A lysine in an exposed loop of the target, an Exodeoxyribonuclease X-like C-terminal domain-containing protein from Oomycota, sits at the center of the site covered by a 119-residue nanobody. All structures and binding effects described here are model predictions, and experiments might show otherwise.

Target sequence: MSNILTFGKYKNQTIEEVYGKDVQYARWLRPQDILIGSKPDIKQFLEDKFKDSDNSYLMTWGKYKNHTIKWIHTTDKAYFQWLQKNDYVAKNCPKLKEALDTIDA

Starting nanobody: QLQLVESGGGLVQPGGSLRLSCEASGSTISDDDMAWYRQAPGKQRELVAWINDDGTPLYADSVKGRFTISRDNAKNTVYLQMNSLRPEDTAIYYCAAQDKDLPGPMDHWGKGTPVTVSS

The two are predicted to dock like this:
């Protein structure tokens, strides 16, 4: 019926607009029955966009911003390995480091 | 920087009540949607209650009719009134805020206040 959000920081915006500007928000929103359980058009859009997606760590910077590390592991293994060995990641991104190490375990 | 501090948790018998408070500092929350999450031992953190900037609430089915979220923008505070508590409500309860100026879902989190419901 409606693709317009009635809550949160993107209130009065369409889910298409939100997906285009803030994929992390859209991915988080997909399972939130509290917020979208009564909004079948939003639910359908998110299911269509994320049906083949995984739930691993979502990159927020770099070459593959807005892609998951599992997707990167499959698609560009050299970049994944570079992230694993990256000094900045080891020092400043402990959640990312843990997630990278978990995939190779 | 916005900081959120929860209080009001504790030990209570089944059927009892608690009122949680989330006091914000460093920035006003009047324009932010606010939420309460909880995390039971061994489980993922889950959204329990949501309140829009205009005061409109939403609730998980498991707490409807028992929990009430409210806000007092003059005090920069959000509340969760929890009635008819059950052992399955035992969790650490977290206050969270969406910041309209930042990407991503929940941008600010408190450290949590523990709630134990046990006889």
């Amino acid at each position: 019926m409606s693709n317009i959000l009635t809550f949160g920081k993107y209130k009065n915006q369409t889910i298409e607009e939100v997906y285009g500007k803030d994929v992390q928000y859209a991915r988080w929103l997909r399972p939130q029955d509290i917020l979208i359980g009564s909004k079948p058009d939003i639910k359908q859009f998110l299911e269509d966009k994320f049906k083949d997606s995984d739930n691993s760590y979502l990159m927020t910077w770099g070459k593959y911003k807005n892609h998951t590390i599992k997707w990167i592991h499959t698609t560009d293994k050299a970049y994944f390995q570079w992230l694993q060995k990256n000094d900045y990641v080891a020092k400043n991104c402990p959640k990312l480091k843990e997630a990278l190490d978990t995939i190779d375990a | 920087q916005l900081q959120l501090v929860e209080s009001g948790g504790g030990l209570v018998q089944p059927g009892g009540s608690l009122r949680l408070s989330c006091e914000a500092s460093g920035s006003t929350i009047s324009d932010d949607d606010m939420a309460w999450y909880r995390q039971a031992p061994g489980k993922q953190r889950e959204l329990v209650a949501w309140i829009n900037d205009d005061g409109t609430p939403l609730y998980a089915d498991s707490v409807k009719g028992r929990f009430t979220i409210s806000r007092d923008n003059a005090k920069n505070t959000v509340y969760l009134q929890m009635n008819s508590l059950r052992p399955e409500d035992t969790a650490i309860y977290y206050c969270a805020a969406q910041d309209k100026d930042l990407p991503g879902p929940m941008d600010h989190w408190g450290k949590g206040t523990p709630v134990t419901v046990s006889s």

Numbering is sequential along each chain and follows no antibody scheme. The central lysine, target K9, hydrogen bonds to the nanobody's CDR3 backbone at D99, L102 and G104 and forms a salt bridge with its D107. Binder Q98 lies against target K9 and Y25, and binder D33 meets target G8. In CDR2, D53 and D54 pair with target K11, while binder L47, W50, L58 and P105 cover a helical patch formed by target W28, I34 and L35. Each variant is made from and compared with the template, the best design so far, and every substitution is in the binder.

The first variant combines P to S at position 103 with G to A at position 104, and predicted affinity falls. In the template, the G104 backbone hydrogen bonds to target K9 and D22, whereas alanine only grazes K9. Binder D99 and D107 also lose their bonds to K9. Replacing both proline and glycine may reshape this CDR3 turn, though their effects cannot be separated.

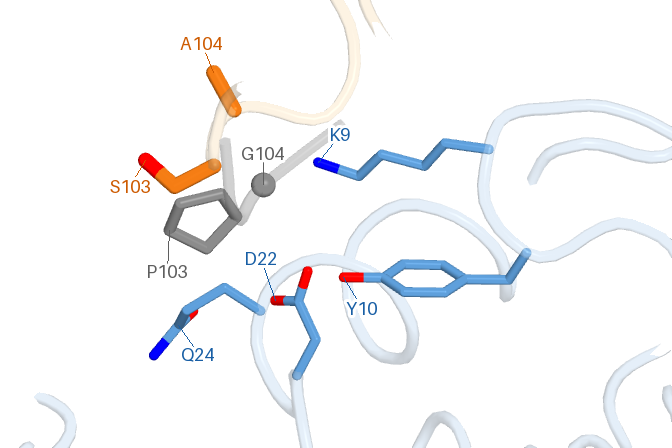
P to S at position 103 and G to A at position 104, with old side chains gray, new ones orange, and target K9, Y10, D22 and Q24 blue. Throughout, dashed lines are the polar contacts of just the one model drawn; only those that persist from model to model count as bonds in the text.

With D to W at position 54 and P to N at position 103, predicted affinity falls sharply. The substitutions remove a CDR2 carboxylate that pairs with target K11 and a proline that brushes target K9, Y10 and D22. The variant cannot be placed reliably on the target, and either change could be responsible.

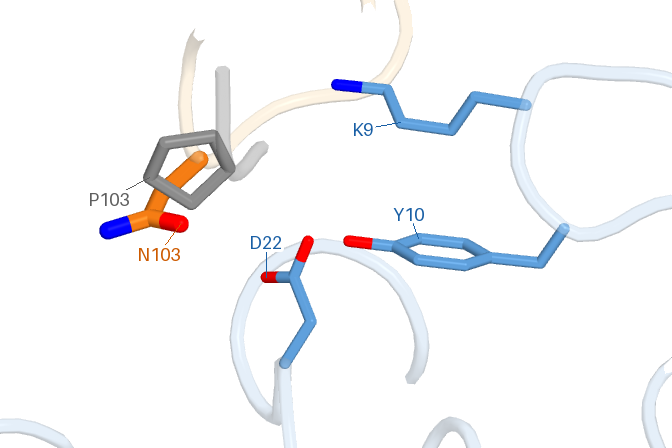
P to N at position 103, overlaid on the template's pose near target K9, Y10 and D22.

Substituting G to L at position 104 leaves predicted affinity essentially unchanged. The backbone bonds from this position to target K9 and D22 disappear, as do the bonds from binder D99 and D107 to K9. The contacts do not explain why these losses are tolerated. The starting design remains the template.

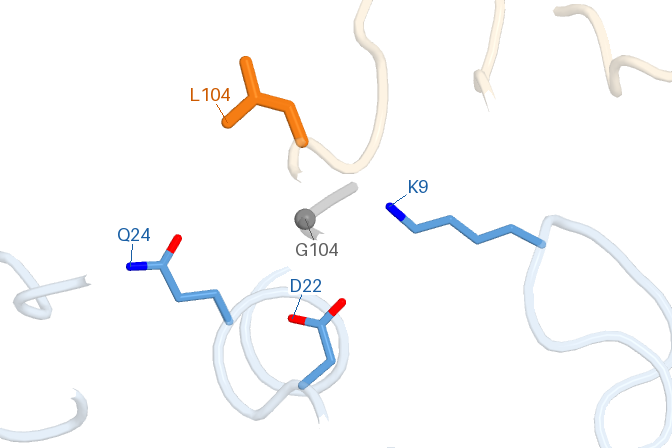
G to L at position 104, beside target K9, D22 and Q24.

In CDR1, D to N at position 33 lowers predicted affinity. The aspartate rests against target G8 and hydrogen bonds to its backbone, while the asparagine variant has no dependable binding geometry. Since the side chains are almost the same size, the charge or hydrogen-bond accepting ability of the carboxylate probably matters.

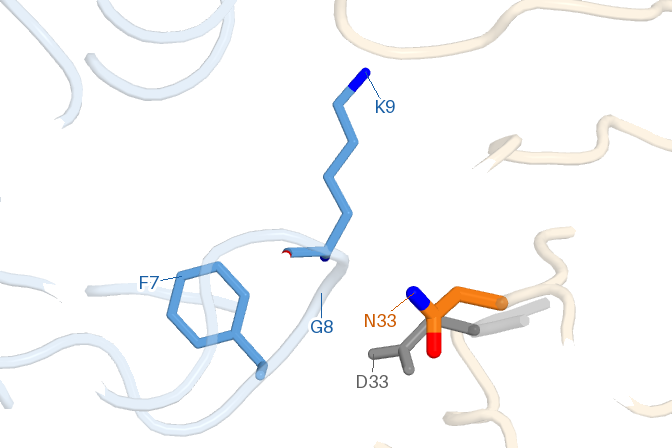
D to N at position 33, beside target F7, G8 and K9.

The next variant carries L to K at position 58, and predicted affinity rises. Leucine at this CDR2 position contacts target L35, whereas lysine lies against both I34 and L35. Its long aliphatic stem may cover more of the hydrophobic patch while leaving the amine free to reach water. The gain comes despite loss of the salt bridge between binder D54 and target K11, and this variant becomes the template.

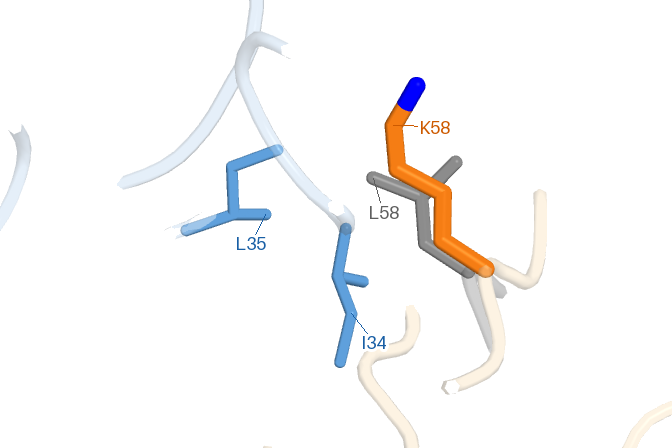
L to K at position 58, beside target I34 and L35.

On substitution of G to V at position 104, predicted affinity falls steeply. Glycine's backbone bonds to target K9 and D22 give way to an uncertain pose. Size alone is an unlikely cause, because leucine is tolerated here, albeit in the earlier template. Valine branches right next to the backbone and may restrict the turn in a way leucine does not.

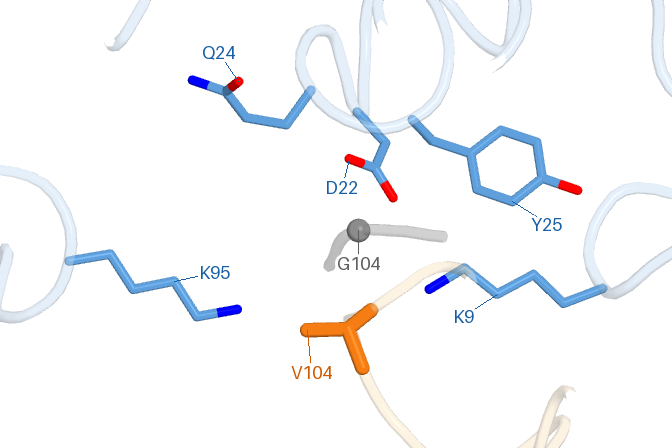
G to V at position 104, with target K9, D22, Q24, Y25 and K95.

Pairing Q to G at position 98 with L to F at position 102 brings a large fall in predicted affinity. Q98 packs against target K9 and Y25 and hydrogen bonds to both, while L102 engages K9 through its backbone. Removing the glutamine side chain plausibly leaves a gap, but no reliable complex emerges and the phenylalanine may also contribute.

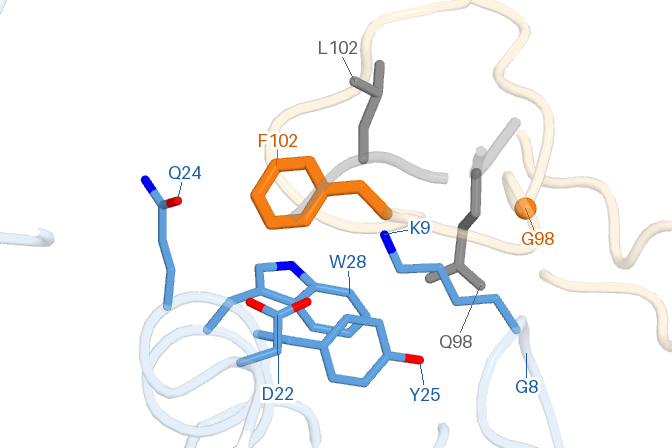
Q to G at position 98 and L to F at position 102, overlaid on the template's pose near target G8, K9, D22, Q24, Y25 and W28.

For D to Y at position 33 together with N to S at position 52, predicted affinity falls markedly. In this template N52 only skims target T6 and F7, whereas D33 bonds to the G8 backbone. An aromatic ring may fit poorly in the carboxylate's place, although the variant's placement is unresolved and neither substitution is isolated.

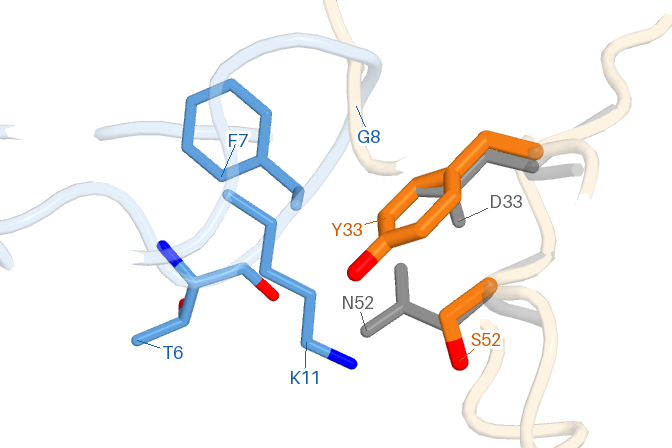
D to Y at position 33 and N to S at position 52, overlaid on the template's pose near target T6, F7, G8 and K11.

Changing P to I at position 103 makes predicted affinity fall sharply. The proline has only glancing contact with target K9 and D22, yet the isoleucine variant finds no convincing pose. The proline ring may therefore serve mainly to orient the neighboring backbone at L102 and G104 toward K9.

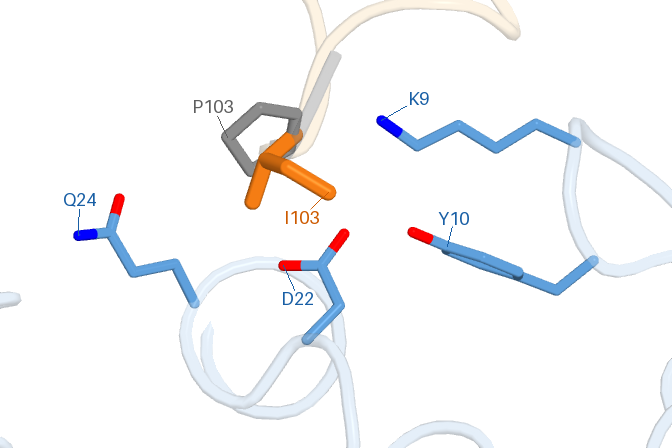
P to I at position 103, with target K9, Y10, D22 and Q24.

In CDR2, W to Y at position 50 causes a steep fall in predicted affinity. Tryptophan spans target W28 and L35, but tyrosine retains only L35, and binder Q98 loses its hydrogen bond to target Y25. The smaller ring appears unable to bridge the patch as the indole does, so aromatic character alone seems insufficient.

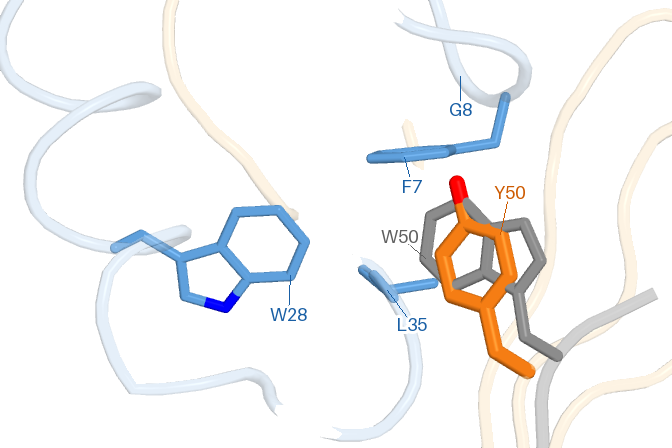
W to Y at position 50, with target F7, G8, W28 and L35.

With L to T at position 102, predicted affinity falls. The backbone hydrogen bond to target K9 survives, and the variant even adds contacts, from binder N52 to target F7, binder D54 to target K11, and binder K100 to target K9. These changes do not account for the decline.

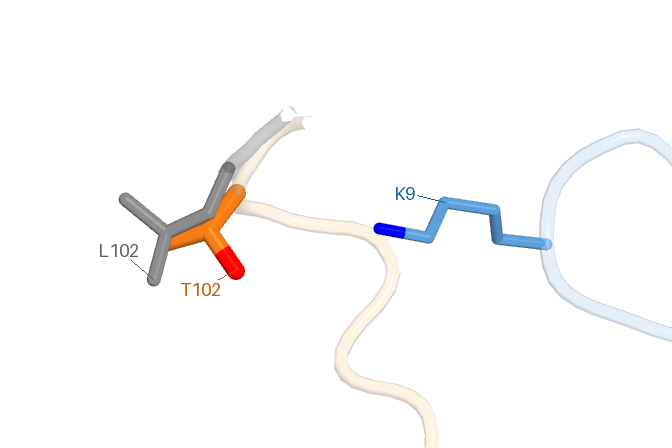
L to T at position 102, beside target K9.

Another variant has D to T at position 33, and its predicted affinity falls far below the template's. No trustworthy pose shows what replaces the aspartate's bond to the target G8 backbone. Threonine is neutral, like asparagine, and also shorter and branched near the main chain, which may explain its larger penalty.

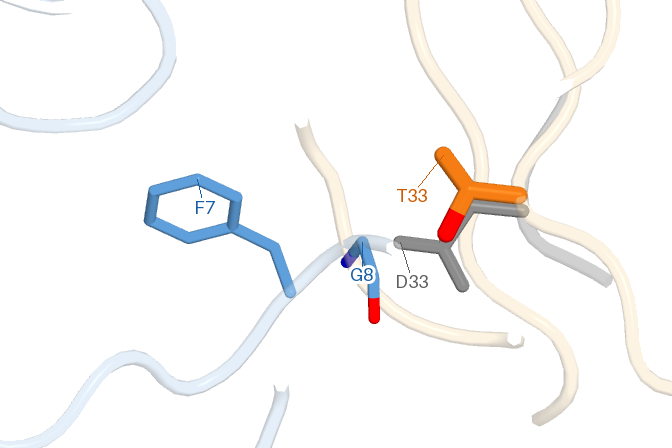
D to T at position 33, overlaid on the template's pose near target F7 and G8.

When D to H at position 53 accompanies P to E at position 105, predicted affinity falls heavily. The former removes the acid paired with target K11, and the latter puts a charge where proline rests on target W28. Either could be costly, and the modelled complex is too uncertain to distinguish them.

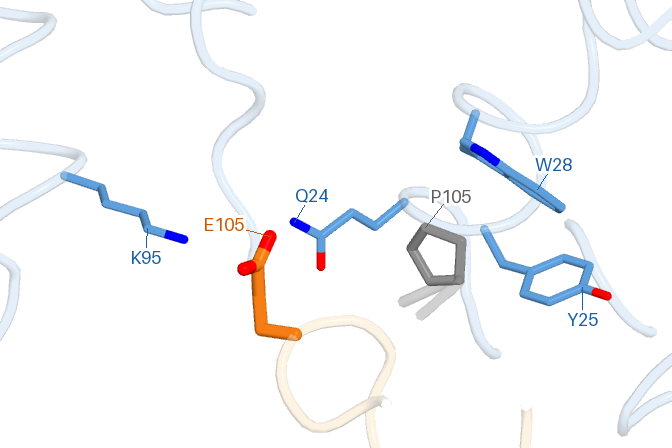
P to E at position 105, overlaid on the template's pose near target Q24, Y25, W28 and K95.

Within CDR3, D to P at position 99 greatly lowers predicted affinity. The backbone hydrogen bond from this position to target K9 is lost, along with the salt bridge from binder D107. New contacts made by binder N52, D54 and K100 do not compensate. Proline's constrained backbone probably distorts the loop around the target lysine.

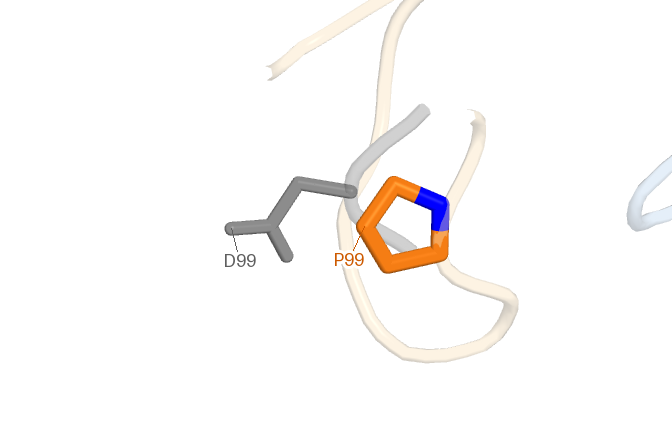
D to P at position 99, with the template binder overlaid on the variant's pose and no target residue near enough to be drawn.

Substituting Q to E at position 98 raises predicted affinity. Glutamate keeps the hydrogen bonds to target Y25 and the K9 backbone, still packs against both residues, and now reaches target G8 too. A carboxylate of nearly the same shape may be a better acceptor beside this lysine-bearing loop. Although binder D107 loses its salt bridge with K9, E98 joins K58 in the template.

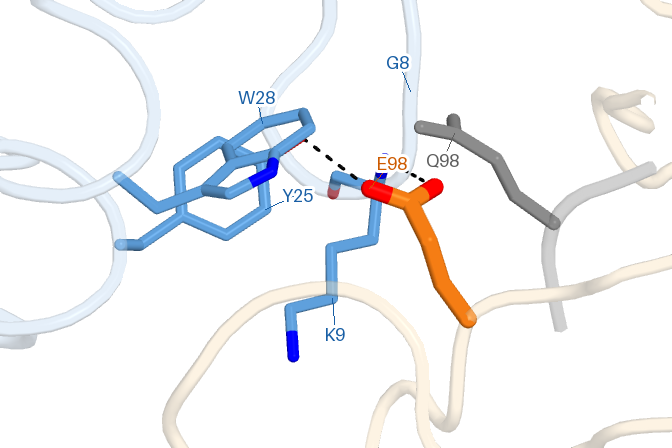
Q to E at position 98, with target G8, K9, Y25 and W28.

With E to K at position 98, predicted affinity falls sharply. The glutamate's close fit against target G8, K9 and Y25 gives way to an ill-defined complex. Lysine's side chain cannot accept hydrogen bonds and would bring positive charge close to K9, consistent with a preference for an acceptor here.

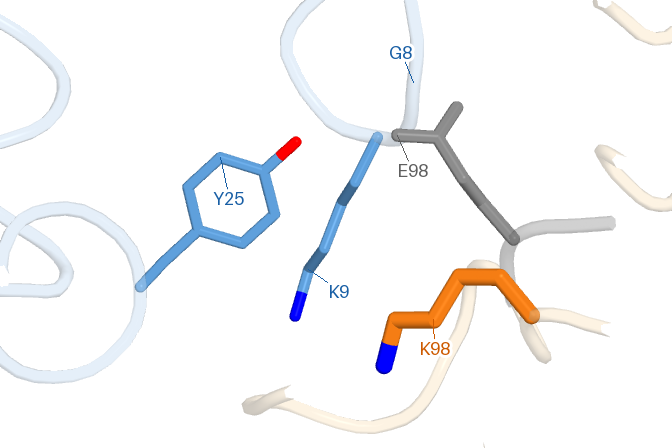
E to K at position 98, beside target G8, K9 and Y25.

Combining N to L at position 52 with D to N at position 107 makes predicted affinity rise. In the current template N52 hydrogen bonds to the target T6 backbone, whereas leucine merely brushes T6. Position 107 has marginal contact with target K9 before and after, and binder K58 loses its packing against target L35. The contacts offer no clear reason for the gain, which cannot be assigned to either substitution alone. Both enter the template.

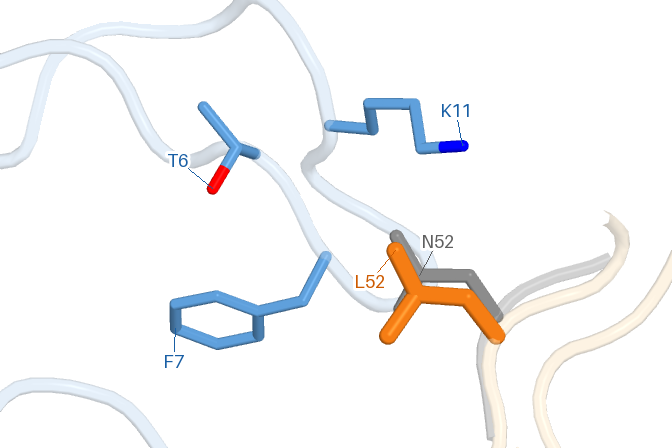
N to L at position 52, beside target T6, F7 and K11.

For L to P at position 52 with K to E at position 58, predicted affinity falls steeply. Proline gives up leucine's light contact with target T6, while glutamate lies against target I34, which lysine now only grazes. Binder D54 regains its salt bridge with target K11, and binder N107 hydrogen bonds to target K9. Proline may strain CDR2, or the charge reversal may be unfavorable, but the pair leaves this undecided.

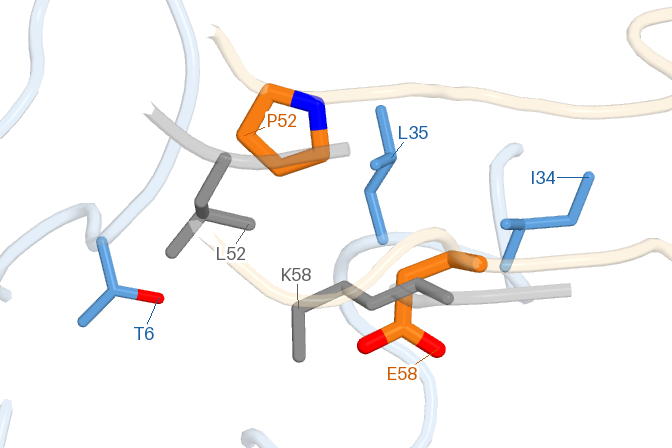
L to P at position 52 and K to E at position 58, with target T6, I34 and L35.

The best design overall carries N to L at position 52, L to K at position 58, Q to E at position 98 and D to N at position 107. Its predicted affinity is far higher than that of the starting nanobody, and its interface is modelled with confidence.

Final nanobody: QLQLVESGGGLVQPGGSLRLSCEASGSTISDDDMAWYRQAPGKQRELVAWILDDGTPKYADSVKGRFTISRDNAKNTVYLQMNSLRPEDTAIYYCAAEDKDLPGPMNHWGKGTPVTVSS

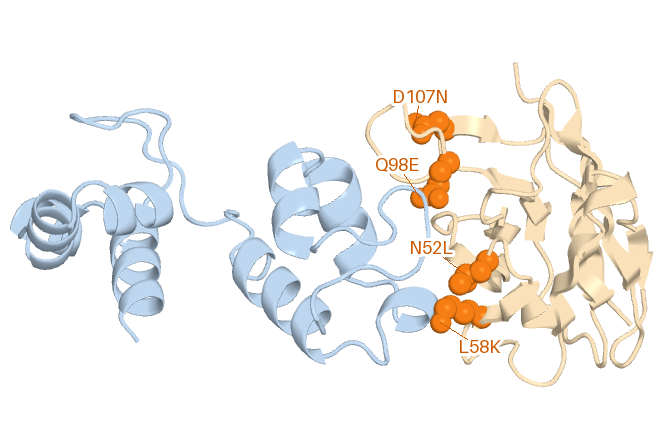
The whole final complex, with the target pale blue, the binder pale orange and side chains that differ from the start as orange spheres.

The predictions favor a binder that surrounds target K9 with backbone hydrogen bonds from positions 99, 102 and 104 and presents acids to the same target loop. Aspartate suits position 33, against target G8, and glutamate suits position 98, between target K9 and Y25. Binder D53 keeps a salt bridge with target K11, though it is never varied alone. On the helical side, the predictions favor tryptophan at position 50 to span target W28 and L35. Around it, binder L47 covers target I34 and L35, binder P105 rests on target Y25 and W28, and binder Y37 hydrogen bonds to W28. At the margins, lysine is preferred to leucine at position 58, and binder L52 and N107 are favored as a pair.

The substitutions to avoid, by these predictions, are neutral residues at position 33, a positive charge at 98, a smaller ring at 50, and those that may disturb CDR3, namely proline at 99, threonine at 102, isoleucine at 103 and valine at 104. Salt bridges from binder positions 54 and 107 appear dispensable, and added peripheral contacts do not by themselves mean higher predicted affinity.